# Fitting a nanobody to a MazF toxin

A phenylalanine ends the target's chain, offering a binder an aromatic ring beside a patch of aliphatic side chains. The target is the mRNA-degrading endonuclease toxin of a MazEF toxin-antitoxin module from Actinomycetes, and the binder is a nanobody (VHH). Every structure and binding outcome described here is computed rather than measured.

Target sequence: MTKFARGQVWRADVPFNDEPAAGKYRPVVVIGISKFGNDEDGVLLVVPVTSFGDGGSPRNGDVVIDDHSQAGLKGRSWARARRLWGLSPRALDAQKGSTGTVSPEVMSAILTEVEKLF

Starting nanobody: QVQLVESGGGLVQAGGSLRLSCAASGFTSGIITMHWYRQAPGKEREWVAAIMSKSGDTHYADSVKGRFTISRDNAKNTVYLQMNSLKPEDTAVYYCNVFVLSRGLYVGDYWGQGTQVTVSA

Here is the predicted structure of the unmutated complex.
Amino acid sequence: MTKFARGQVWRADVPFNDEPAAGKYRPVVVIGISKFGNDEDGVLLVVPVTSFGDGGSPRNGDVVIDDHSQAGLKGRSWARARRLWGLSPRALDAQKGSTGTVSPEVMSAILTEVEKLF
Amino acid sequence: QVQLVESGGGLVQAGGSLRLSCAASGFTSGIITMHWYRQAPGKEREWVAAIMSKSGDTHYADSVKGRFTISRDNAKNTVYLQMNSLKPEDTAVYYCNVFVLSRGLYVGDYWGQGTQVTVSA
């Protein structure tokens, strides 16, 4: 049984410091899953989320998330699609589940911006 | 016309080394991640290692950390798995897998045919 799905929002420590006021433990959107079977091994492809209330603003390539309550976010936020990185599923072991999901429309927009990296 | 071709498998004594290769061709979409999986007789296929094609970041299953190294040659769309300090429990068919982004979808159903690795005691 697969615990993770594309579009889910989890919280994780991010490995970069683009938004210092937002801190390093932030929401991330799962956009890809590299595992097989029911194993917790593998890699999750994620992009970080920052809320407007954290003192930043979106840049070119960022995707605004207006449907924030479905995603388990407290307010309007953006996904920084160009900050795609790989995350061990085991880094999320302490969490009981995702906080929510982004809409298919937001997911499509994130994937469109990710494609530009390649 | 999409192809993934594994090579480099074989028979080796415990403690030995092998280097697997996987050549990817025919992809018109960007390859996001390249992976190695393995399947031993009677067991589920399990993930071994991944490399992010853009950043070059690598990830490993705990059972192979420190012994296996995944790498890639971007010019050839080829991924490698250097396997050192091999153990009998590493015996398996090893599969290459790639994830691509195609028309807004993250797709990972491209697999090679596999290459057998057998590690004798």

Numbering is sequential along each chain, not by an antibody scheme. In the starting model, the nanobody's Ile32 (CDR1) and Lys54 (CDR2) rest against that terminal residue, target Phe118. Its CDR3 reaches the target helix carrying Leu111, Val114 and Glu115, while its framework meets the loop at target Lys35 and Phe36. Each mutant is compared with its parent, the best design so far, and all mutations are in the nanobody.

## 1. Positions 30, 31 and 99

With glycine 30 to arginine, isoleucine 31 to valine and phenylalanine 99 to leucine, the mutant is predicted to bind more weakly. In the parent, the two CDR1 residues only graze target Phe118, while Phe99 in CDR3 lies against target Ile33 and Ser34. The mutant cannot be placed reliably, so the loss cannot be traced to one mutation.

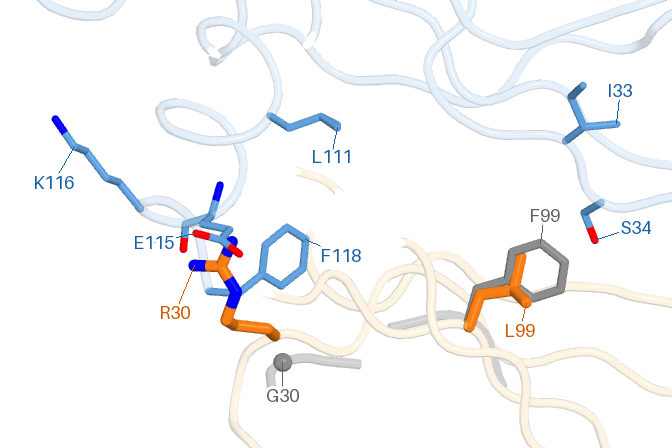
Phenylalanine 99 to leucine and glycine 30 to arginine, overlaid on the parent's pose near target Ile33, Ser34 and Phe118, with old side chains gray, new ones orange and target residues blue. Each close-up shows one of several predicted models, with close polar atoms joined by dashes; the text counts only contacts that most of the models share.

## 2. Positions 35, 101 and 105

The predicted effect of histidine 35 to arginine, leucine 101 to arginine and leucine 105 to lysine is strongly negative. The parent's His35 hydrogen-bonds to target Ser34, its Leu101 sits against target Leu111, Val114 and Glu115, and its Leu105 brushes Leu111. No dependable pose emerges; the added charges may suit this largely nonpolar surface poorly.

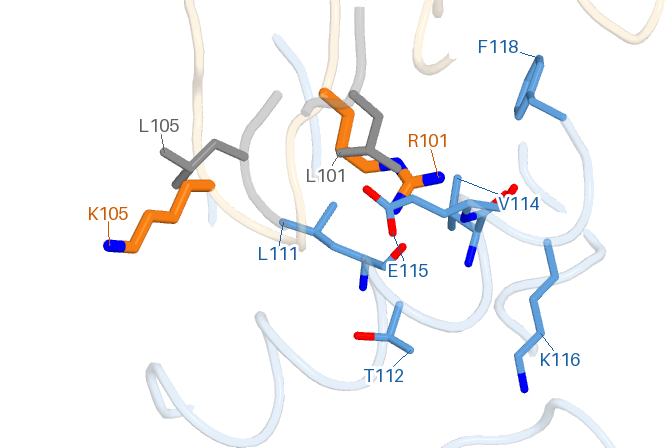
Leucine 101 to arginine and leucine 105 to lysine, overlaid on the parent's pose near target Leu111, Val114 and Glu115.

## 3. Positions 32, 33 and 106

Isoleucine 32 to lysine, threonine 33 to leucine and tyrosine 106 to valine give a mutant predicted to bind much more weakly, with no settled position. In the parent, Ile32 contacts target Leu45 and Phe118, Thr33 skims Leu45, and Tyr106 covers target Gly32 and Leu45. Burying a lysine or losing the ring could each be costly.

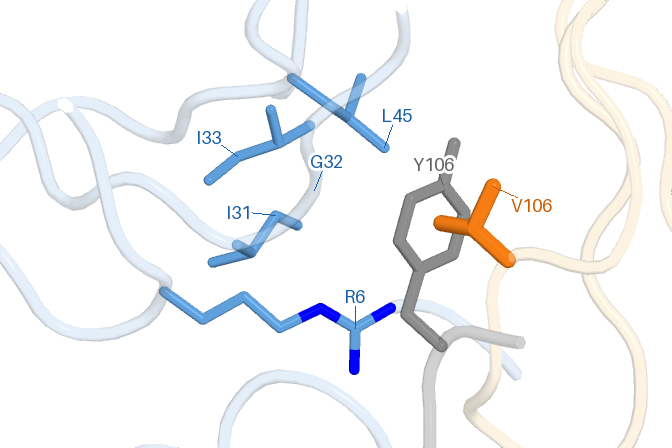
Tyrosine 106 to valine beside target Gly32, Ile33 and Leu45.

## 4. Positions 31, 53 and 106

For isoleucine 31 to methionine, serine 53 to valine and tyrosine 106 to tryptophan, the predicted effect is negative. The parent's Ile31 and Ser53 lie at the margin of target Phe118. Tryptophan might crowd target Gly32 and Leu45, where the tyrosine rests, but the mutant's placement is too uncertain to tell.

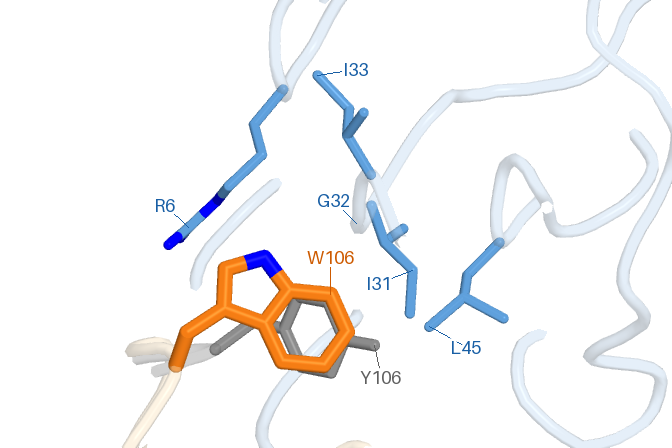
Tyrosine 106 to tryptophan beside target Gly32, Ile33 and Leu45.

## 5. Position 101

Changing leucine 101 to isoleucine yields a mutant predicted to bind more tightly, and it becomes the parent. Both isomers contact target Leu111, Val114 and Glu115, but isoleucine branches nearer the backbone and may seat CDR3 differently. The nanobody's Phe99 exchanges target Ser34 for Gly32 and Leu45, and its Asp109 reaches target Lys35. Its His35 loses the hydrogen bond to Ser34, and its Met52 leaves target Leu84. The benefit seems to come from shape, since the chemistry is unchanged.

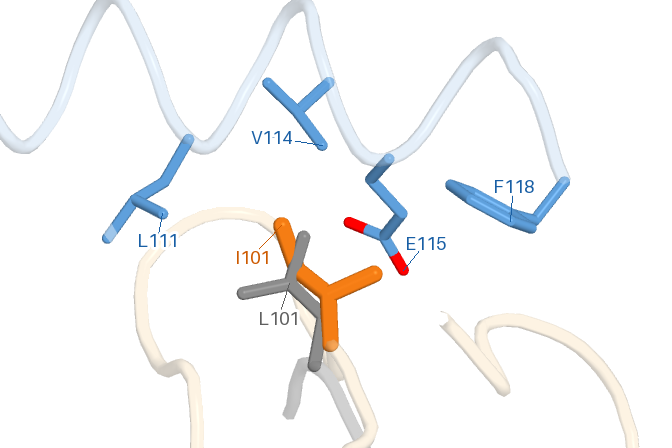
Leucine 101 to isoleucine against target Leu111, Val114, Glu115 and Phe118.

## 6. Positions 30, 104 and 105

Together, glycine 30 to lysine, glycine 104 to leucine and leucine 105 to valine have a strongly negative predicted effect. The parent's Gly30 and Leu105 are peripheral, but the backbone of its Gly104 hydrogen-bonds to target Glu115 and to the backbone of Thr112. A side chain here could obstruct that close approach, although no trustworthy pose is available to show it.

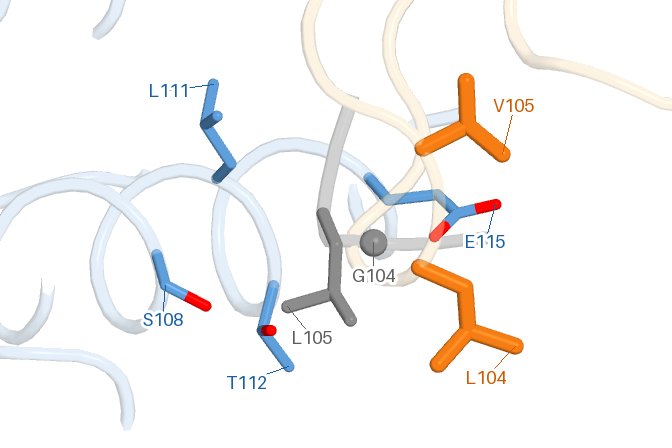
Glycine 104 to leucine and leucine 105 to valine, overlaid on the parent's pose near target Ser108, Leu111, Thr112 and Glu115.

## 7. Position 99

The single mutation phenylalanine 99 to tyrosine is predicted to make binding much weaker, and the model no longer settles on a pose. The parent's ring lies against target Gly32, Ile33 and Leu45. Tyrosine adds only a hydroxyl, which may find neither room nor a hydrogen-bonding partner there.

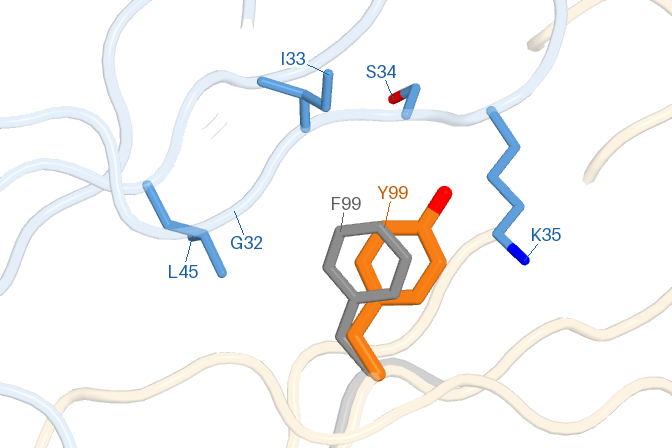
Phenylalanine 99 to tyrosine, overlaid on the parent's pose near target Gly32, Ile33 and Leu45.

## 8. Position 106

With tyrosine 106 to arginine, the predicted effect is strongly negative. In this parent the tyrosine only brushes target Leu111, and the mutant's position is unresolved, so contacts do not explain the drop. The ring may help to shape CDR3 itself.

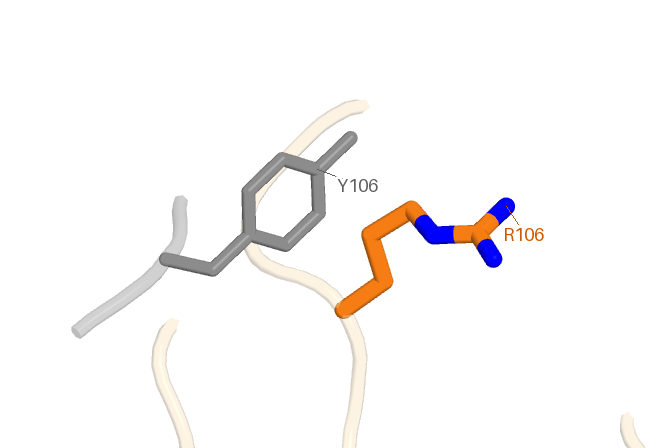
Tyrosine 106 to arginine, overlaid on the parent's pose, with no target residue near enough to be drawn.

## 9. Positions 33, 99 and 107

Combining threonine 33 to leucine, phenylalanine 99 to serine and valine 107 to tyrosine gives a mutant predicted to bind more tightly. All three mutations pass into the new parent. Where Thr33 skimmed target Leu45, leucine nestles against both Val43 and Leu45, a good match of aliphatic surfaces.

Neither Ser99 nor Tyr107 keeps a steady hold on the target. This gives up the old ring's packing, along with Val107's contact with target Leu111 and its backbone hydrogen bond to target Arg6. Meanwhile the nanobody's His35, Met52 and Tyr106 pick up target Ser34, Leu84 and Arg6, respectively. A smaller residue 99 may leave room for this repacking, but no mutation can be credited alone, and Leu33 also appears in mutant 3.

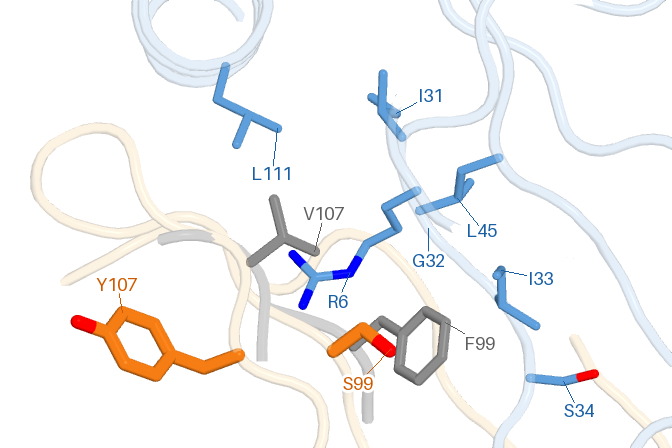
Phenylalanine 99 to serine and valine 107 to tyrosine near target Arg6, Gly32, Ile33, Leu45 and Leu111.

## 10. Positions 32, 52 and 104

A mutant carrying isoleucine 32 to tyrosine, methionine 52 to asparagine and glycine 104 to tyrosine is predicted to bind far more weakly. The parent's Met52 spans target Leu45, Leu84, Trp85 and Gly86, a surface that short, polar asparagine probably covers poorly. The tyrosines also add bulk where Ile32 meets target Phe118 and Gly104 approaches target Glu115. Lacking a reliable pose, these explanations remain tentative.

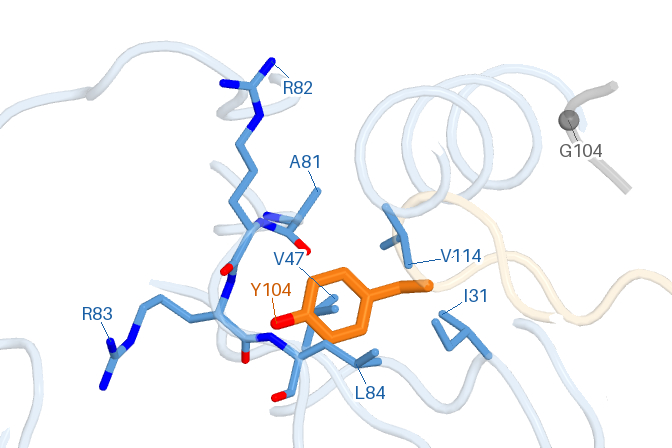
Glycine 104 to tyrosine, overlaid on the parent's pose, with target Ile31, Val47, Arg83, Leu84 and Val114 drawn.

## 11. Position 101

On its own, isoleucine 101 to arginine has a strongly negative predicted effect and leaves the docking uncertain. Nearby target Glu115 might seem to invite a positive charge, but the isoleucine also packs against target Leu111 and Val114. Read with mutants 2 and 5, this suggests that the site needs a compact hydrophobic group.

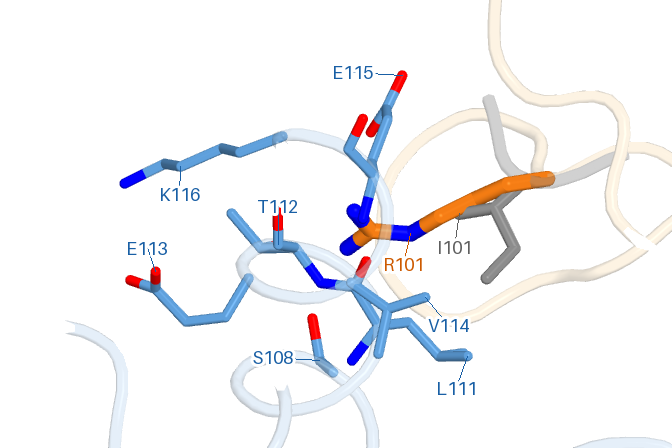
Isoleucine 101 to arginine, overlaid on the parent's pose near target Leu111, Val114 and Glu115.

## 12. Positions 35, 50 and 103

Histidine 35 to tyrosine, alanine 50 to glutamate and arginine 103 to lysine are together predicted to weaken binding greatly. No convincing complex forms in the model. The parent's His35 rests on target Ser34, and its Ala50 just reaches target Val43, an unpromising neighbor for a carboxylate. Its Arg103 bonds to target Glu115 through the backbone, which lysine could in principle preserve.

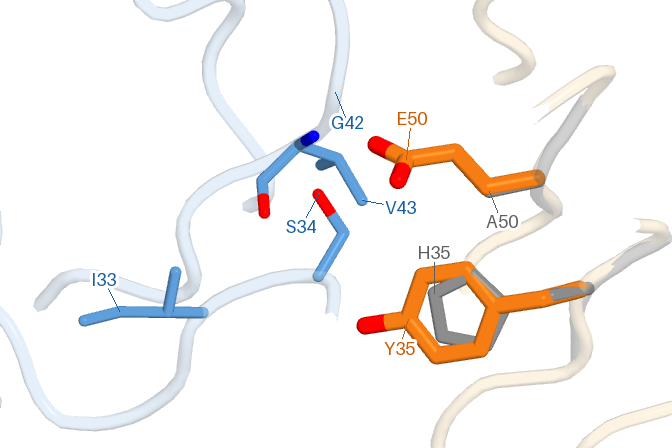
Histidine 35 to tyrosine and alanine 50 to glutamate, overlaid on the parent's pose near target Ser34, Gly42 and Val43.

## 13. Positions 32, 105 and 106

The predicted effect is strongly negative for isoleucine 32 to serine, leucine 105 to phenylalanine and tyrosine 106 to valine, with no clear binding position. The parent's Leu105 is peripheral, but its Ile32 contacts target Leu45 and Phe118, and its Tyr106 contacts target Arg6, Gly32 and Leu111. Shrinking both plausibly leaves gaps.

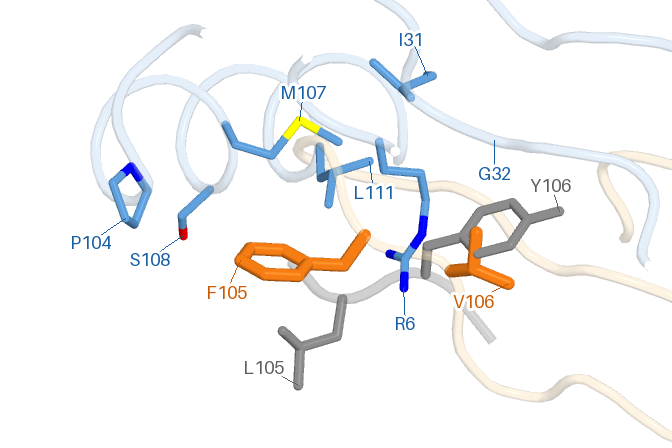
Tyrosine 106 to valine and leucine 105 to phenylalanine, overlaid on the parent's pose near target Arg6, Gly32 and Leu111.

## 14. Position 50

After alanine 50 to tryptophan, the nanobody is predicted to bind much more weakly. Alanine scarcely reaches target Val43, whereas the indole packs on both Val43 and Gly86. The nanobody's His35 regains its hydrogen bond to target Ser34, and its Tyr106 meets target Ile33 and Leu45. However, its Trp47 loses target Asp41 and Gly42, and its His59 loses Val43. The large ring apparently wins its contacts by displacing its neighbors.

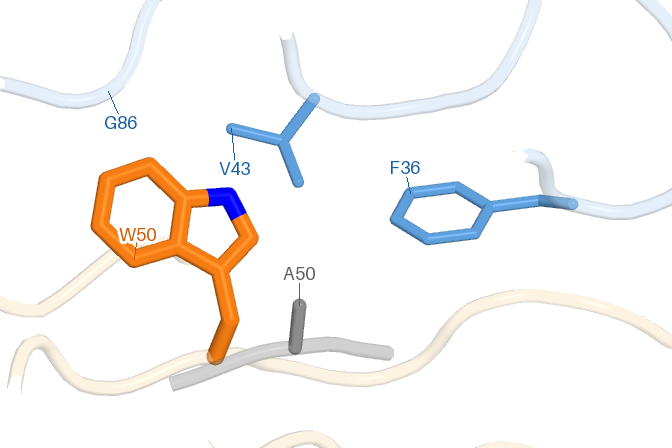
Alanine 50 to tryptophan beside target Phe36, Val43 and Gly86.

## 15. Position 32

The predicted effect of isoleucine 32 to methionine is neutral, and the parent is kept. Methionine preserves the packing on target Leu45 and Phe118. The nanobody's Tyr106 gains a hydrogen bond to the backbone of target Ile33, while its Lys54 slips off Phe118. The position seems to accept either nonpolar chain of this size.

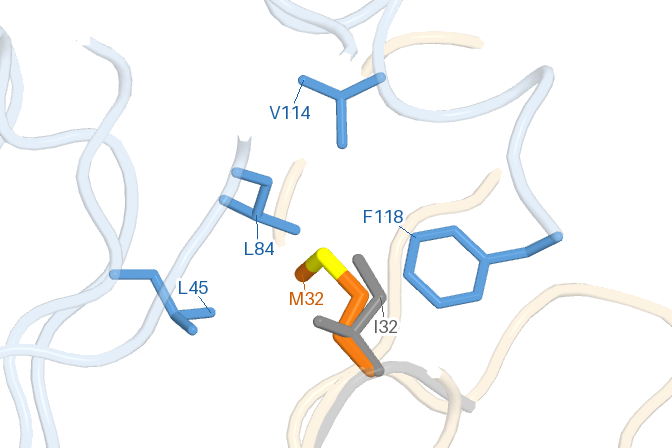
Isoleucine 32 to methionine among target Leu45, Leu84, Val114 and Phe118.

## 16. Positions 29, 31 and 33

With serine 29 to aspartate, isoleucine 31 to leucine and leucine 33 to phenylalanine, the mutant is predicted to bind far more weakly. Residues 29 and 31 stay at the rim, and phenylalanine contacts target Val43 and Leu45 as leucine does. The losses lie elsewhere: target Lys35 gives up its salt bridge with the nanobody's Asp109 and its packing with the nanobody's Trp111. The larger residue 33 may lever that edge away, though it is not tested alone.

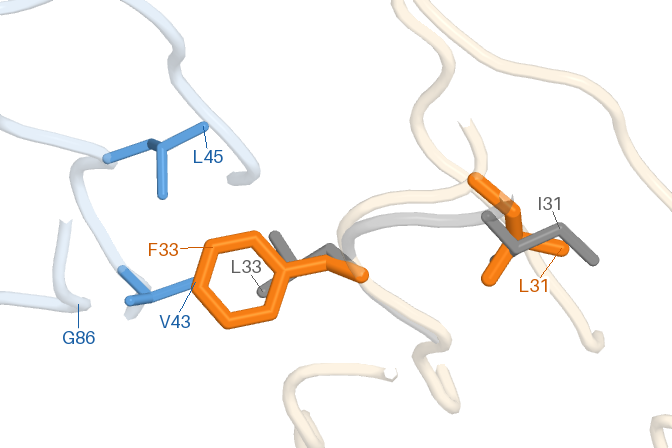
Leucine 33 to phenylalanine and isoleucine 31 to leucine, with target Val43, Leu45 and Gly86.

## 17. Positions 30, 33 and 102

Glycine 30 to arginine, leucine 33 to tryptophan and serine 102 to tyrosine have a strongly negative predicted effect. Arg30 and Tyr102 only graze target Glu115, while Trp33 adds target Ser34 to the Val43 and Leu45 contacts. The pose shifts, separating the nanobody's Ile32 from target Leu45, its Arg45 from target Phe36, and its Asp109 from target Lys35. As in mutant 16, excess bulk at position 33 is a plausible cause.

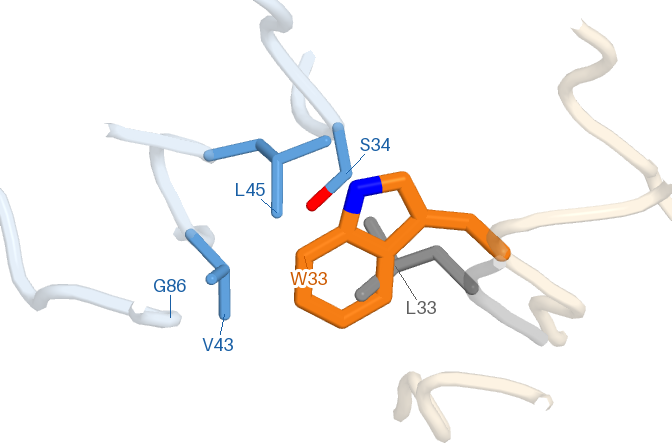
Leucine 33 to tryptophan beside target Ser34, Val43, Leu45 and Gly86.

## What the target wants from a binder

The best design is mutant 9, carrying threonine 33 to leucine, phenylalanine 99 to serine, leucine 101 to isoleucine and valine 107 to tyrosine. It is predicted to bind much more tightly than the starting nanobody, with moderate confidence in the modelled interface.

Final nanobody: QVQLVESGGGLVQAGGSLRLSCAASGFTSGIILMHWYRQAPGKEREWVAAIMSKSGDTHYADSVKGRFTISRDNAKNTVYLQMNSLKPEDTAVYYCNVSVISRGLYYGDYWGQGTQVTVSA

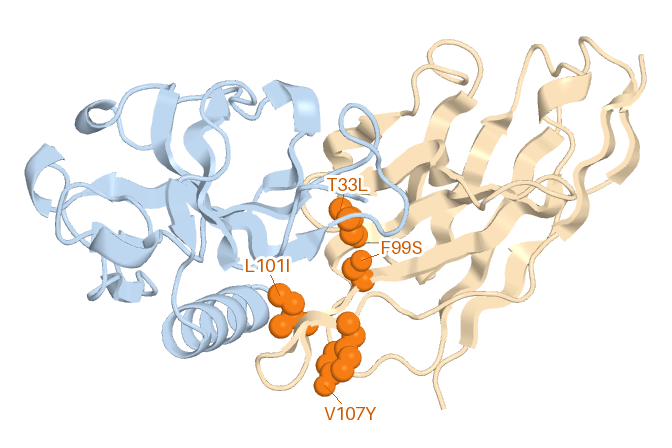
The final complex, with the target pale blue, the nanobody pale orange and side chains that differ from the start as orange spheres.

The predictions favor medium-sized nonpolar side chains at the center. Nanobody positions 32 (isoleucine or methionine), 33 (leucine) and 52 (methionine) surround target Leu45 and extend to Val43, Leu84, Trp85 and Phe118. Isoleucine at nanobody position 101 suits target Leu111 and Val114. The models also favor keeping the nanobody's Tyr106, its Gly104 with a backbone bond to target Glu115, and small residues at 50 and, in this combination, 99.

Around that core, the nanobody's Tyr37, Arg45 and Trp111 hold the target's Lys35 and Phe36 loop, and its Trp47 covers target Asp41 and Gly42. Salt bridges join nanobody Asp109 to target Lys35 and nanobody Asp62 to target Arg90, although none of these residues is tested by mutation.

The predictions argue against arginine at nanobody position 101 or 106, tyrosine at 99, tryptophan at 50 and, less directly, aromatic rings at 33. They favor side chains that fill the available space while leaving neighboring contacts in place.